# Mutational analysis of a minibinder against a winged helix-turn-helix regulator

The target is a winged helix-turn-helix transcriptional regulator from Ideonella dechloratans.

Target sequence: MPASPSPIDPDELGAALGELRGLLGRLQRRLRSQSELRQFNTAQVAVFHHLIRHEDATVAELAQVEHMRPQSMGAVVASLQALGLVQGRPDPGDGRKVLLSLTAAGRRAVHDSRASRDDWLLAAVSRLCSPQEQALLVQAVPLLARLADAED

The site spans helices, strands and loops, where alanines and larger hydrophobic residues lie among polar and charged side chains. The binder is a helical protein of 70 residues.

Starting binder sequence: SPFSRALELLTRLMRNPDDADDARELRSLLKSGDPEVAELRGEIEAAPASGILDPESRRKAERVLEIADS

Backbone model:
Amino acid sequence: MPASPSPIDPDELGAALGELRGLLGRLQRRLRSQSELRQFNTAQVAVFHHLIRHEDATVAELAQVEHMRPQSMGAVVASLQALGLVQGRPDPGDGRKVLLSLTAAGRRAVHDSRASRDDWLLAAVSRLCSPQEQALLVQAVPLLARLADAED
Amino acid sequence: SPFSRALELLTRLMRNPDDADDARELRSLLKSGDPEVAELRGEIEAAPASGILDPESRRKAERVLEIADS
């Protein structure tokens, strides 16, 4: 039964957070290799993630979020439309705008990718981590979510 | 899975449409009767009507549809 926790040395915390940043990048690359979306480039994957989270978007909105020129994002979207993964419809509020969304096939591709990735991660954690370490990972999730959702 | 393989082959064929081995495998998957592959085919067939396609992307969509029908 431990006493009250002592404050962590700021230098030690800083070093650990630096290592964490590097490890998050390595883990993300490892998880991506387990994904059924691995054949898609970064911009294509970003479109999938945006449309699953936000339901629909225009090319202009996607380009702004991804810091790309609209012409370049238009080409990315057109490639996904040609594969039957993204569809467009007129914006009811402005008939000149096209609202993009995932098709059923597009949603399945994202779902299958997440399932394969999650299956690998669960198996790896079950094999490599003790029950106490697993409990620690579960407790860390809301902390990481808070950081990921932080506003400036 | 047959869906994931079909999607991979489609993506490769959009970049290199002359790959006879990939085209043959895709046709086999499309004829297999797999319901998820059939769903993907239906969405590709609907793609020319979805808007925002430019001429190059329309040509790519048409080529993908030709492969899907062959």

Initially, binder helix 1 meets target residues including Phe40, Leu83, Leu85 and Ala105, while helix 3 reaches target Leu83, Thr103 and Arg108. The following loop and helix 4 lie near target Ala78, Gln81 and Ala82.

Each mutant is compared with its parent, the best design up to that point. All structures, and all gains, losses and neutral effects, are computed estimates rather than measurements.

## Helix 3, the loop and helix 4

S57F is predicted to be strongly deleterious. Binder Ser57 only grazes target Ala78 and Ala82, and with phenylalanine there, no reliable binding arrangement emerges. The gap may be too narrow for an aromatic ring.

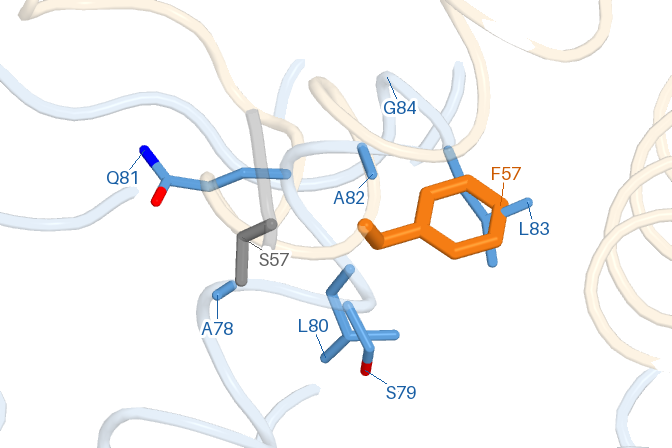
S57F overlaid on the parent's pose, with the old side chain gray, the new one orange and target residues, including Ala78 and Ala82, blue. Each close-up shows one of several predicted models, with close polar atoms joined by dashes; the text follows the consensus of the predictions, so the two can differ.

Together, E36A and G51H are predicted to be beneficial, and this mutant becomes the parent. Binder Glu36 forms a salt bridge with target Arg108 but lies near the like-charged target Asp112. Alanine still rests against the arginine, giving up both the bridge and the likely repulsion. Binder Gly51 brushes target Gln81, whereas His51 has no stable partner in this model. Binder Thr11 and Ser50 lose their contacts with target Gln39 and Gly88. This comparison cannot separate the two mutations.

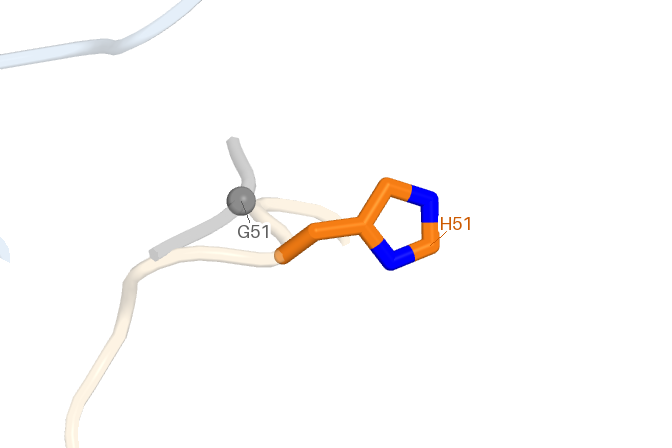
G51H, with no target residue near enough to show.

E43K is predicted to be severely damaging. Both side chains lie against target Gly84 and Thr103. Despite some new contacts elsewhere, binder Ser4 loses a hydrogen bond to target Glu36, and binder Glu39 leaves target Ala104. A positive charge may be unwelcome on a helix facing target Arg108.

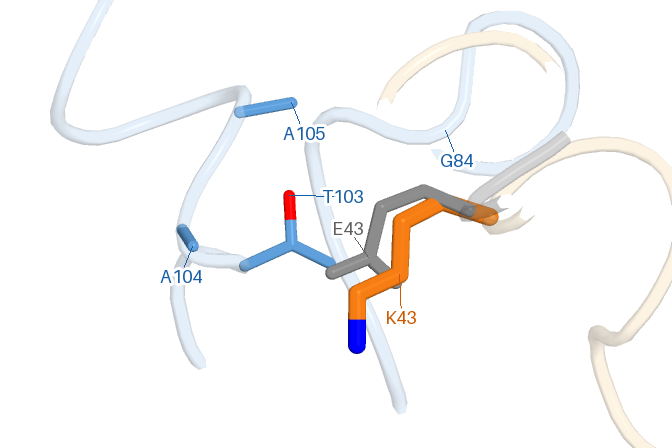
E43K beside target Gly84, Thr103, Ala104 and Ala105.

For L40K, the predicted effect is strongly deleterious. Binder Leu40 sits against target Ala105, while the lysine mutant cannot be placed reliably. Burying a charge at this nonpolar contact is probably costly.

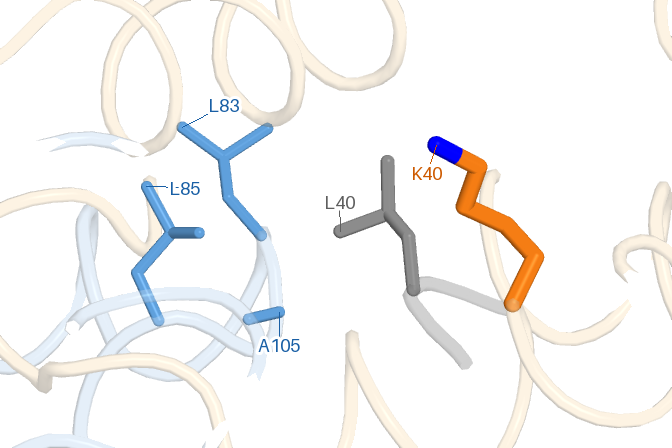
L40K overlaid on the parent's pose near target Leu83, Leu85 and Ala105.

Combining A36G with E39H is predicted to be highly damaging. In the parent, binder Ala36 touches target Arg108, and binder Glu39 forms a salt bridge with that arginine while resting on target Ala104. The mutant yields no dependable complex. Loss of the negative charge, loosening of helix 3 by glycine, or both could be responsible.

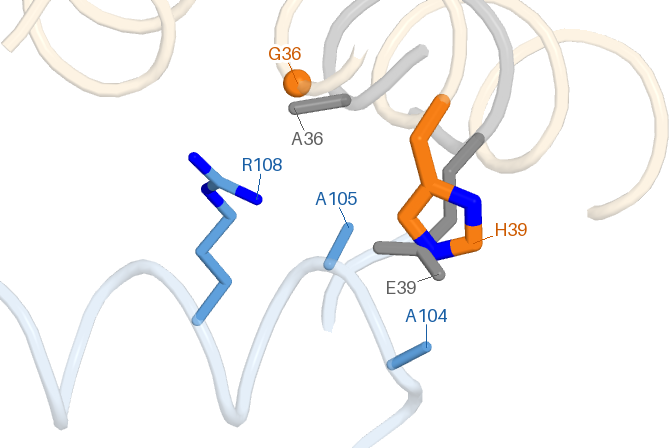
A36G and E39H with target Ala104, Ala105 and Arg108.

## Helix 1 and the wider hydrophobic face

The F3M and E43P pair is predicted to be severely deleterious. Binder Phe3 normally covers target Ala105, Arg108 and Ala109, and binder Glu43 meets target Gly84 and Thr103, but the mutant's placement is uncertain. Methionine lacks the flat ring and proline tends to break helices, so either may contribute.

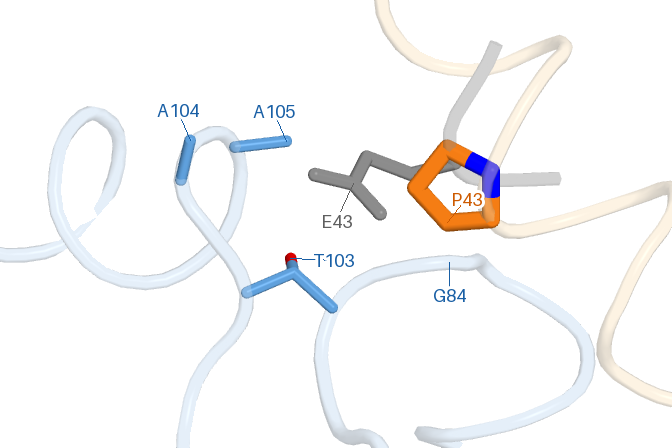
E43P with target Gly84, Thr103, Ala104 and Ala105.

L10D with L53F is predicted to be strongly damaging. Binder Leu10 lightly touches target Leu83, and binder Leu53 lies against target Gln81. No convincing complex is obtained for the mutant. Aspartate may disturb hydrophobic packing around helix 1, or the rigid ring may fit the loop poorly.

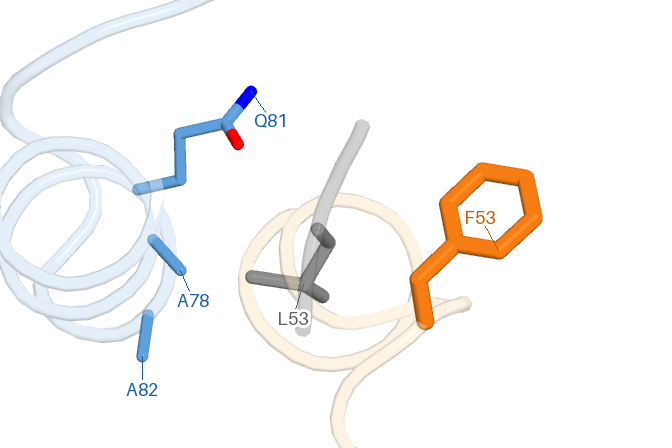
L53F overlaid on the parent's pose near target Ala78, Gln81 and Ala82.

Introducing I44M and A61Y has a highly deleterious predicted effect. The new side chains keep the old partners, target Leu83 and Ala82 respectively, and binder Thr11, Glu43 and Leu53 even gain contacts. The contacts do not explain the result, though the longer side chains might strain the fit.

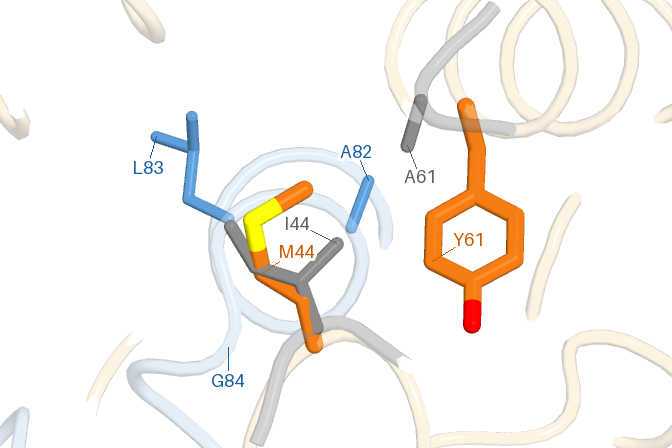
I44M and A61Y beside target Ala82, Leu83 and Gly84.

I67G is predicted to be advantageous and is carried forward. Neither residue at this helix 4 position makes lasting contact with the target. Elsewhere, binder Leu7 and Leu10 settle against target Leu83, binder Glu43 gains a hydrogen bond to the backbone of target Ala104, and binder Ala61 leaves target Ala82. The benefit appears indirect, perhaps through a small rearrangement of the helices.

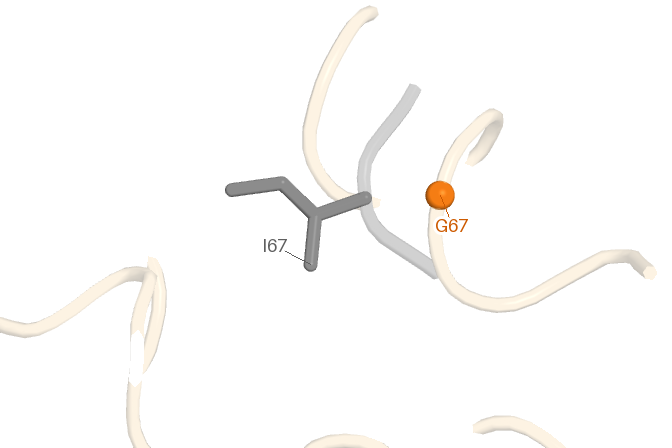
I67G, with no target residue within drawing range.

S57F, now made in the parent carrying Gly67, is again predicted to be strongly damaging. Serine skims target Ala82, whereas the ring lies against target Ala78 and Ser79. Binder Ala61 regains target Ala82, but the hydrogen bond from binder Glu43 disappears. The added bulk may displace the binder even as it creates contacts.

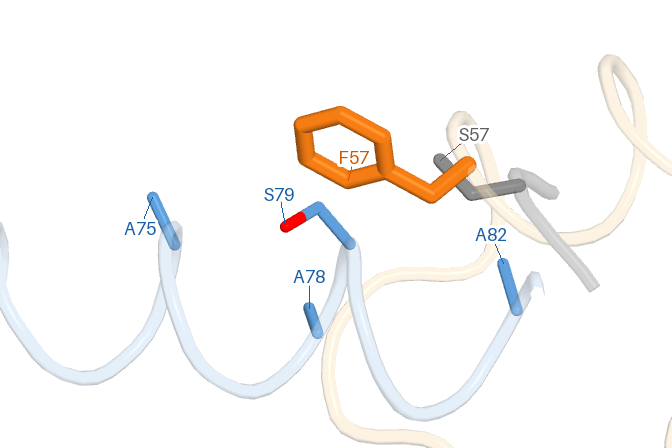
S57F with target Ala75, Ala78, Ser79 and Ala82.

The prediction for F3S is severely deleterious. The ring that spans target Ala105, Arg108 and Ala109 is removed, and the binder no longer adopts a well-defined position. A small polar side chain presumably cannot cover the alanines and the arginine's aliphatic stem.

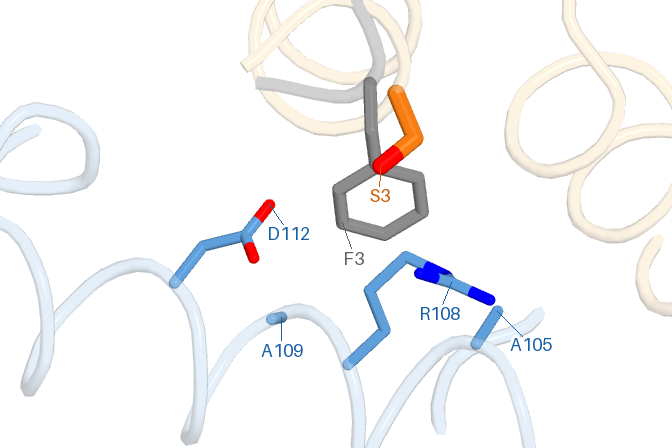
F3S overlaid on the parent's pose near target Ala105, Arg108, Ala109 and Asp112.

## The end of helix 3 and the loop

G42R is predicted to be neutral, and the parent is retained. Neither glycine nor arginine engages the target steadily, which may explain the tolerance. Binder Glu43 loses its hydrogen bond to target Ala104 without evident cost, suggesting that this bond is dispensable.

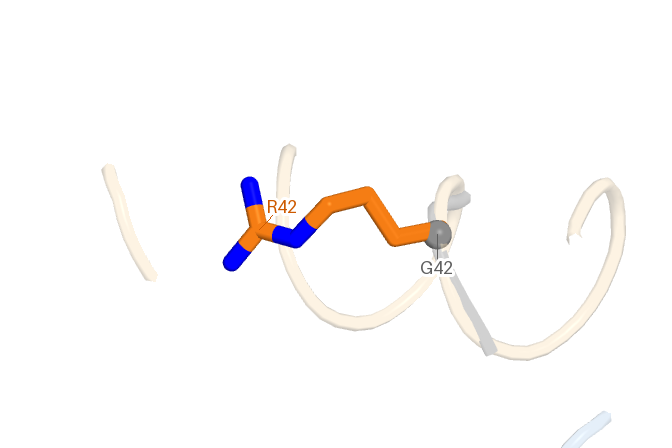
G42R, with no target residue close enough to appear.

The reversion H51G is predicted to be deleterious. In the current parent, binder His51 makes a backbone hydrogen bond to target Gln81 and lies against target Gly88, Arg89, Pro90 and Val98. Glycine keeps only a glancing contact with that glutamine. Binder Leu7 and Leu10 also leave target Leu83, and gains such as a salt bridge from binder Glu8 to target Arg38 do not compensate. Histidine thus appears useful in this background, possibly by seating the loop on the target's strands.

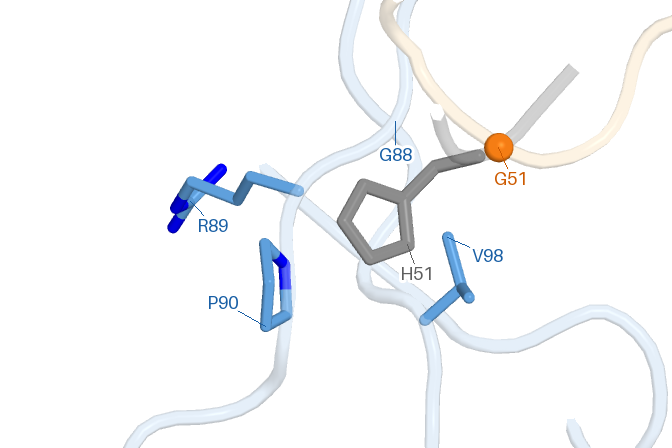
H51G with target Gly88, Arg89, Pro90 and Val98.

Pairing G42R with P48I is predicted to be beneficial, and both mutations enter the parent. Neither position holds a target contact before or after. Binder Thr11, Met14 and Ile52 gain contacts with target Gln39, Ala82 and Gly88 respectively, while the contacts gained with I67G are lost. Because G42R alone is neutral, the benefit probably depends on P48I, alone or with the arginine. Replacing proline may relax the end of helix 3 and reposition the loop.

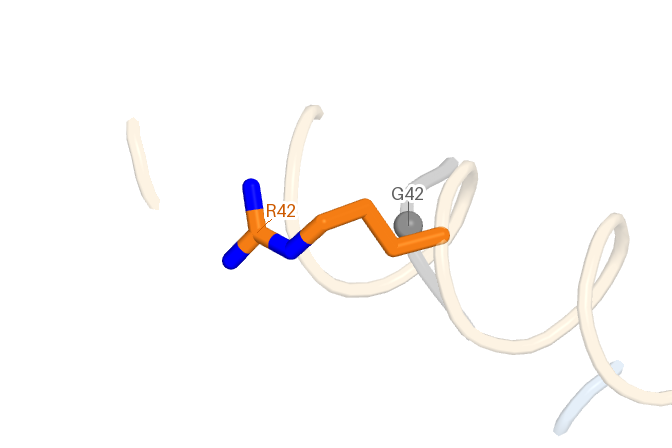
G42R in the double mutant, with no target residue near enough to draw.

I44Y is predicted to be damaging. Tyrosine keeps the isoleucine's contact with target Leu83, but binder Ile52 shifts from target Gly88 and Arg89 to Gln81, and binder Met14 loses target Ala82. The larger side chain may push the loop off the strand.

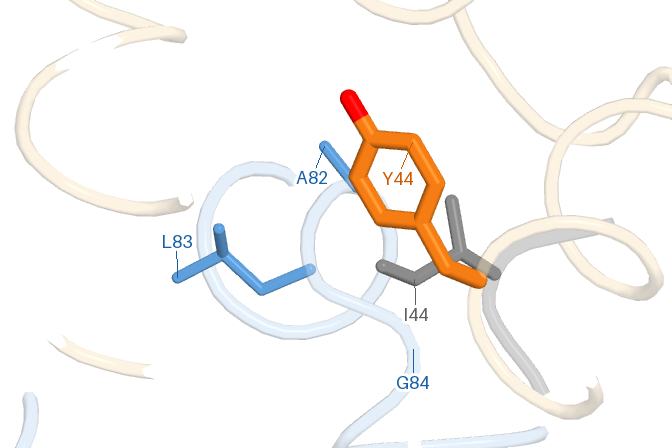
I44Y beside target Ala82, Leu83 and Gly84.

## Helix 1 and contacts around the loop

T11V together with M14L is predicted to be strongly deleterious. Binder Val11 keeps the threonine's contact with target Gln39 and adds target Phe40 and Leu83. Binder Leu14 retains target Leu83 but lacks the methionine's reach to Ala82. Binder Ile52, Leu53 and Ala61 also lose or exchange partners. A shifted interface may outweigh the added hydrophobic contact, though neither mutation can be singled out.

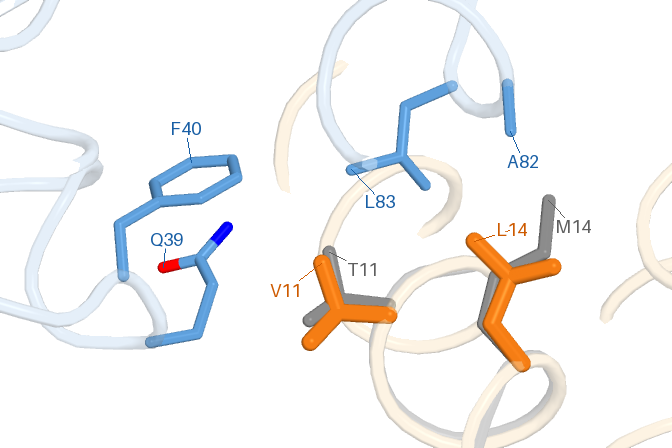
T11V and M14L with target Gln39, Phe40, Ala82 and Leu83.

For E39D with L53Y, the predicted effect is severely damaging. In the parent, binder Glu39 touches target Ala104 and pairs with target Arg108, while binder Leu53 rests on target Ala78. The mutant has no trustworthy placement. Aspartate may be too short for the salt bridge, or tyrosine too bulky for the loop.

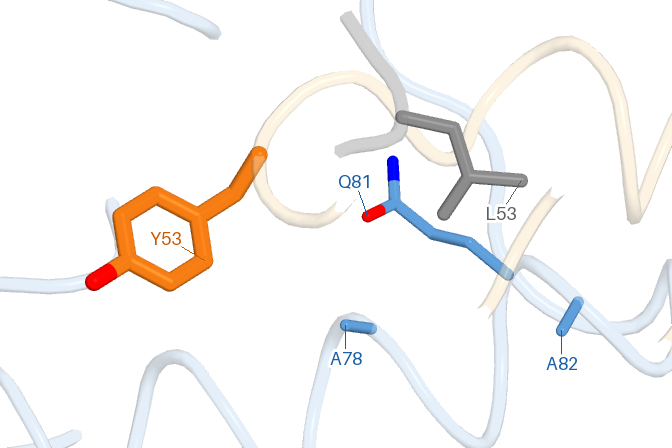
L53Y overlaid on the parent's pose near target Ala78, Gln81 and Ala82.

F3Y is predicted to be highly deleterious. Tyrosine preserves the contacts with target Ala105, Arg108 and Ala109 and adds a hydrogen bond to the Ala105 backbone. However, binder Ile52, Leu53 and Ala61 lose target Arg89, Ala78 and Ala82 respectively, with Leu53 moving to Ala82. Accommodating the hydroxyl may tilt the binder or carry a desolvation cost.

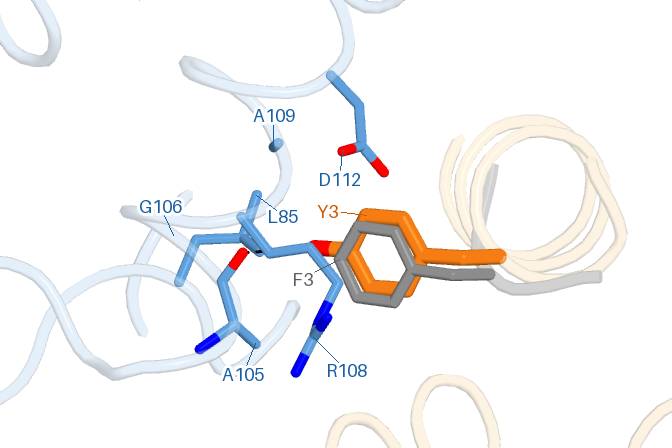
F3Y among target Leu85, Ala105, Gly106, Arg108 and Ala109.

F3W combined with S57V is predicted to be strongly damaging. The parent's Phe3 covers target Ala105, Arg108 and Ala109, and its Ser57 just reaches target Ala78 and Ala82. The mutant's binding mode is unresolved. Both mutations add bulk at positions that appear sensitive, so either could be responsible.

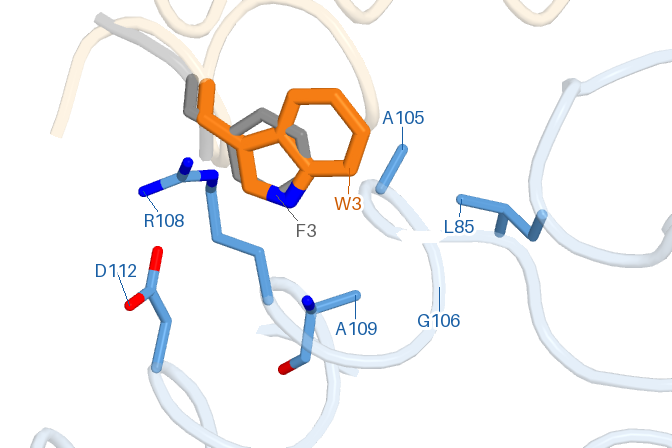
F3W overlaid on the parent's pose near target Leu85, Ala105, Arg108 and Ala109.

## The interface as a whole

The best design carries E36A, G42R, P48I, G51H and I67G. It is predicted to be far better than the starting binder, and its interface is modelled with confidence.

Final binder sequence: SPFSRALELLTRLMRNPDDADDARELRSLLKSGDPAVAELRREIEAAIASHILDPESRRKAERVLEGADS

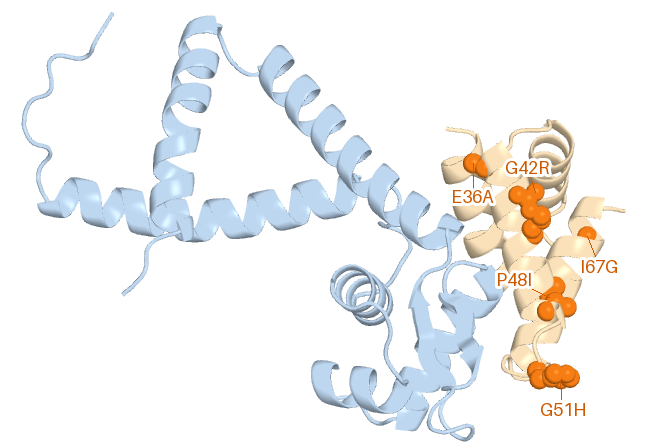
The final complex, with the target pale blue, the binder pale orange and side chains that differ from the start as orange spheres.

The predictions favor a closely fitted, largely hydrophobic face. Binder position 3 prefers phenylalanine over serine or tyrosine against target Ala105, Arg108 and Ala109. Binder Leu7 covers target Phe40 and Leu85, binder Met14 and Ile44 meet target Leu83, and position 40 favors leucine over lysine. In the binder loop, the aliphatic Ile52 lies on target Gly88, Arg89 and Val98, and Leu53 on target Ala78. Histidine is preferred to glycine at binder position 51, although its contacts vary between models.

Around this face, the favored design uses binder Glu8 and Glu39 to pair with target Arg38 and Arg108, and keeps binder Glu43 against target Gly84 and Thr103. It has small side chains at binder positions 36, 57 and 61, though the evidence for 36 and 61 comes only from double mutants.

The predictions argue against lysine at binder positions 40 and 43 and aromatic bulk at 44 and 57, and less directly against aromatics at 53 and 61. Added contacts alone are a poor guide to predicted binding. The favored approach preserves the central hydrophobic side chains while adjusting the periphery and positions off the interface, such as binder residues 48 and 67.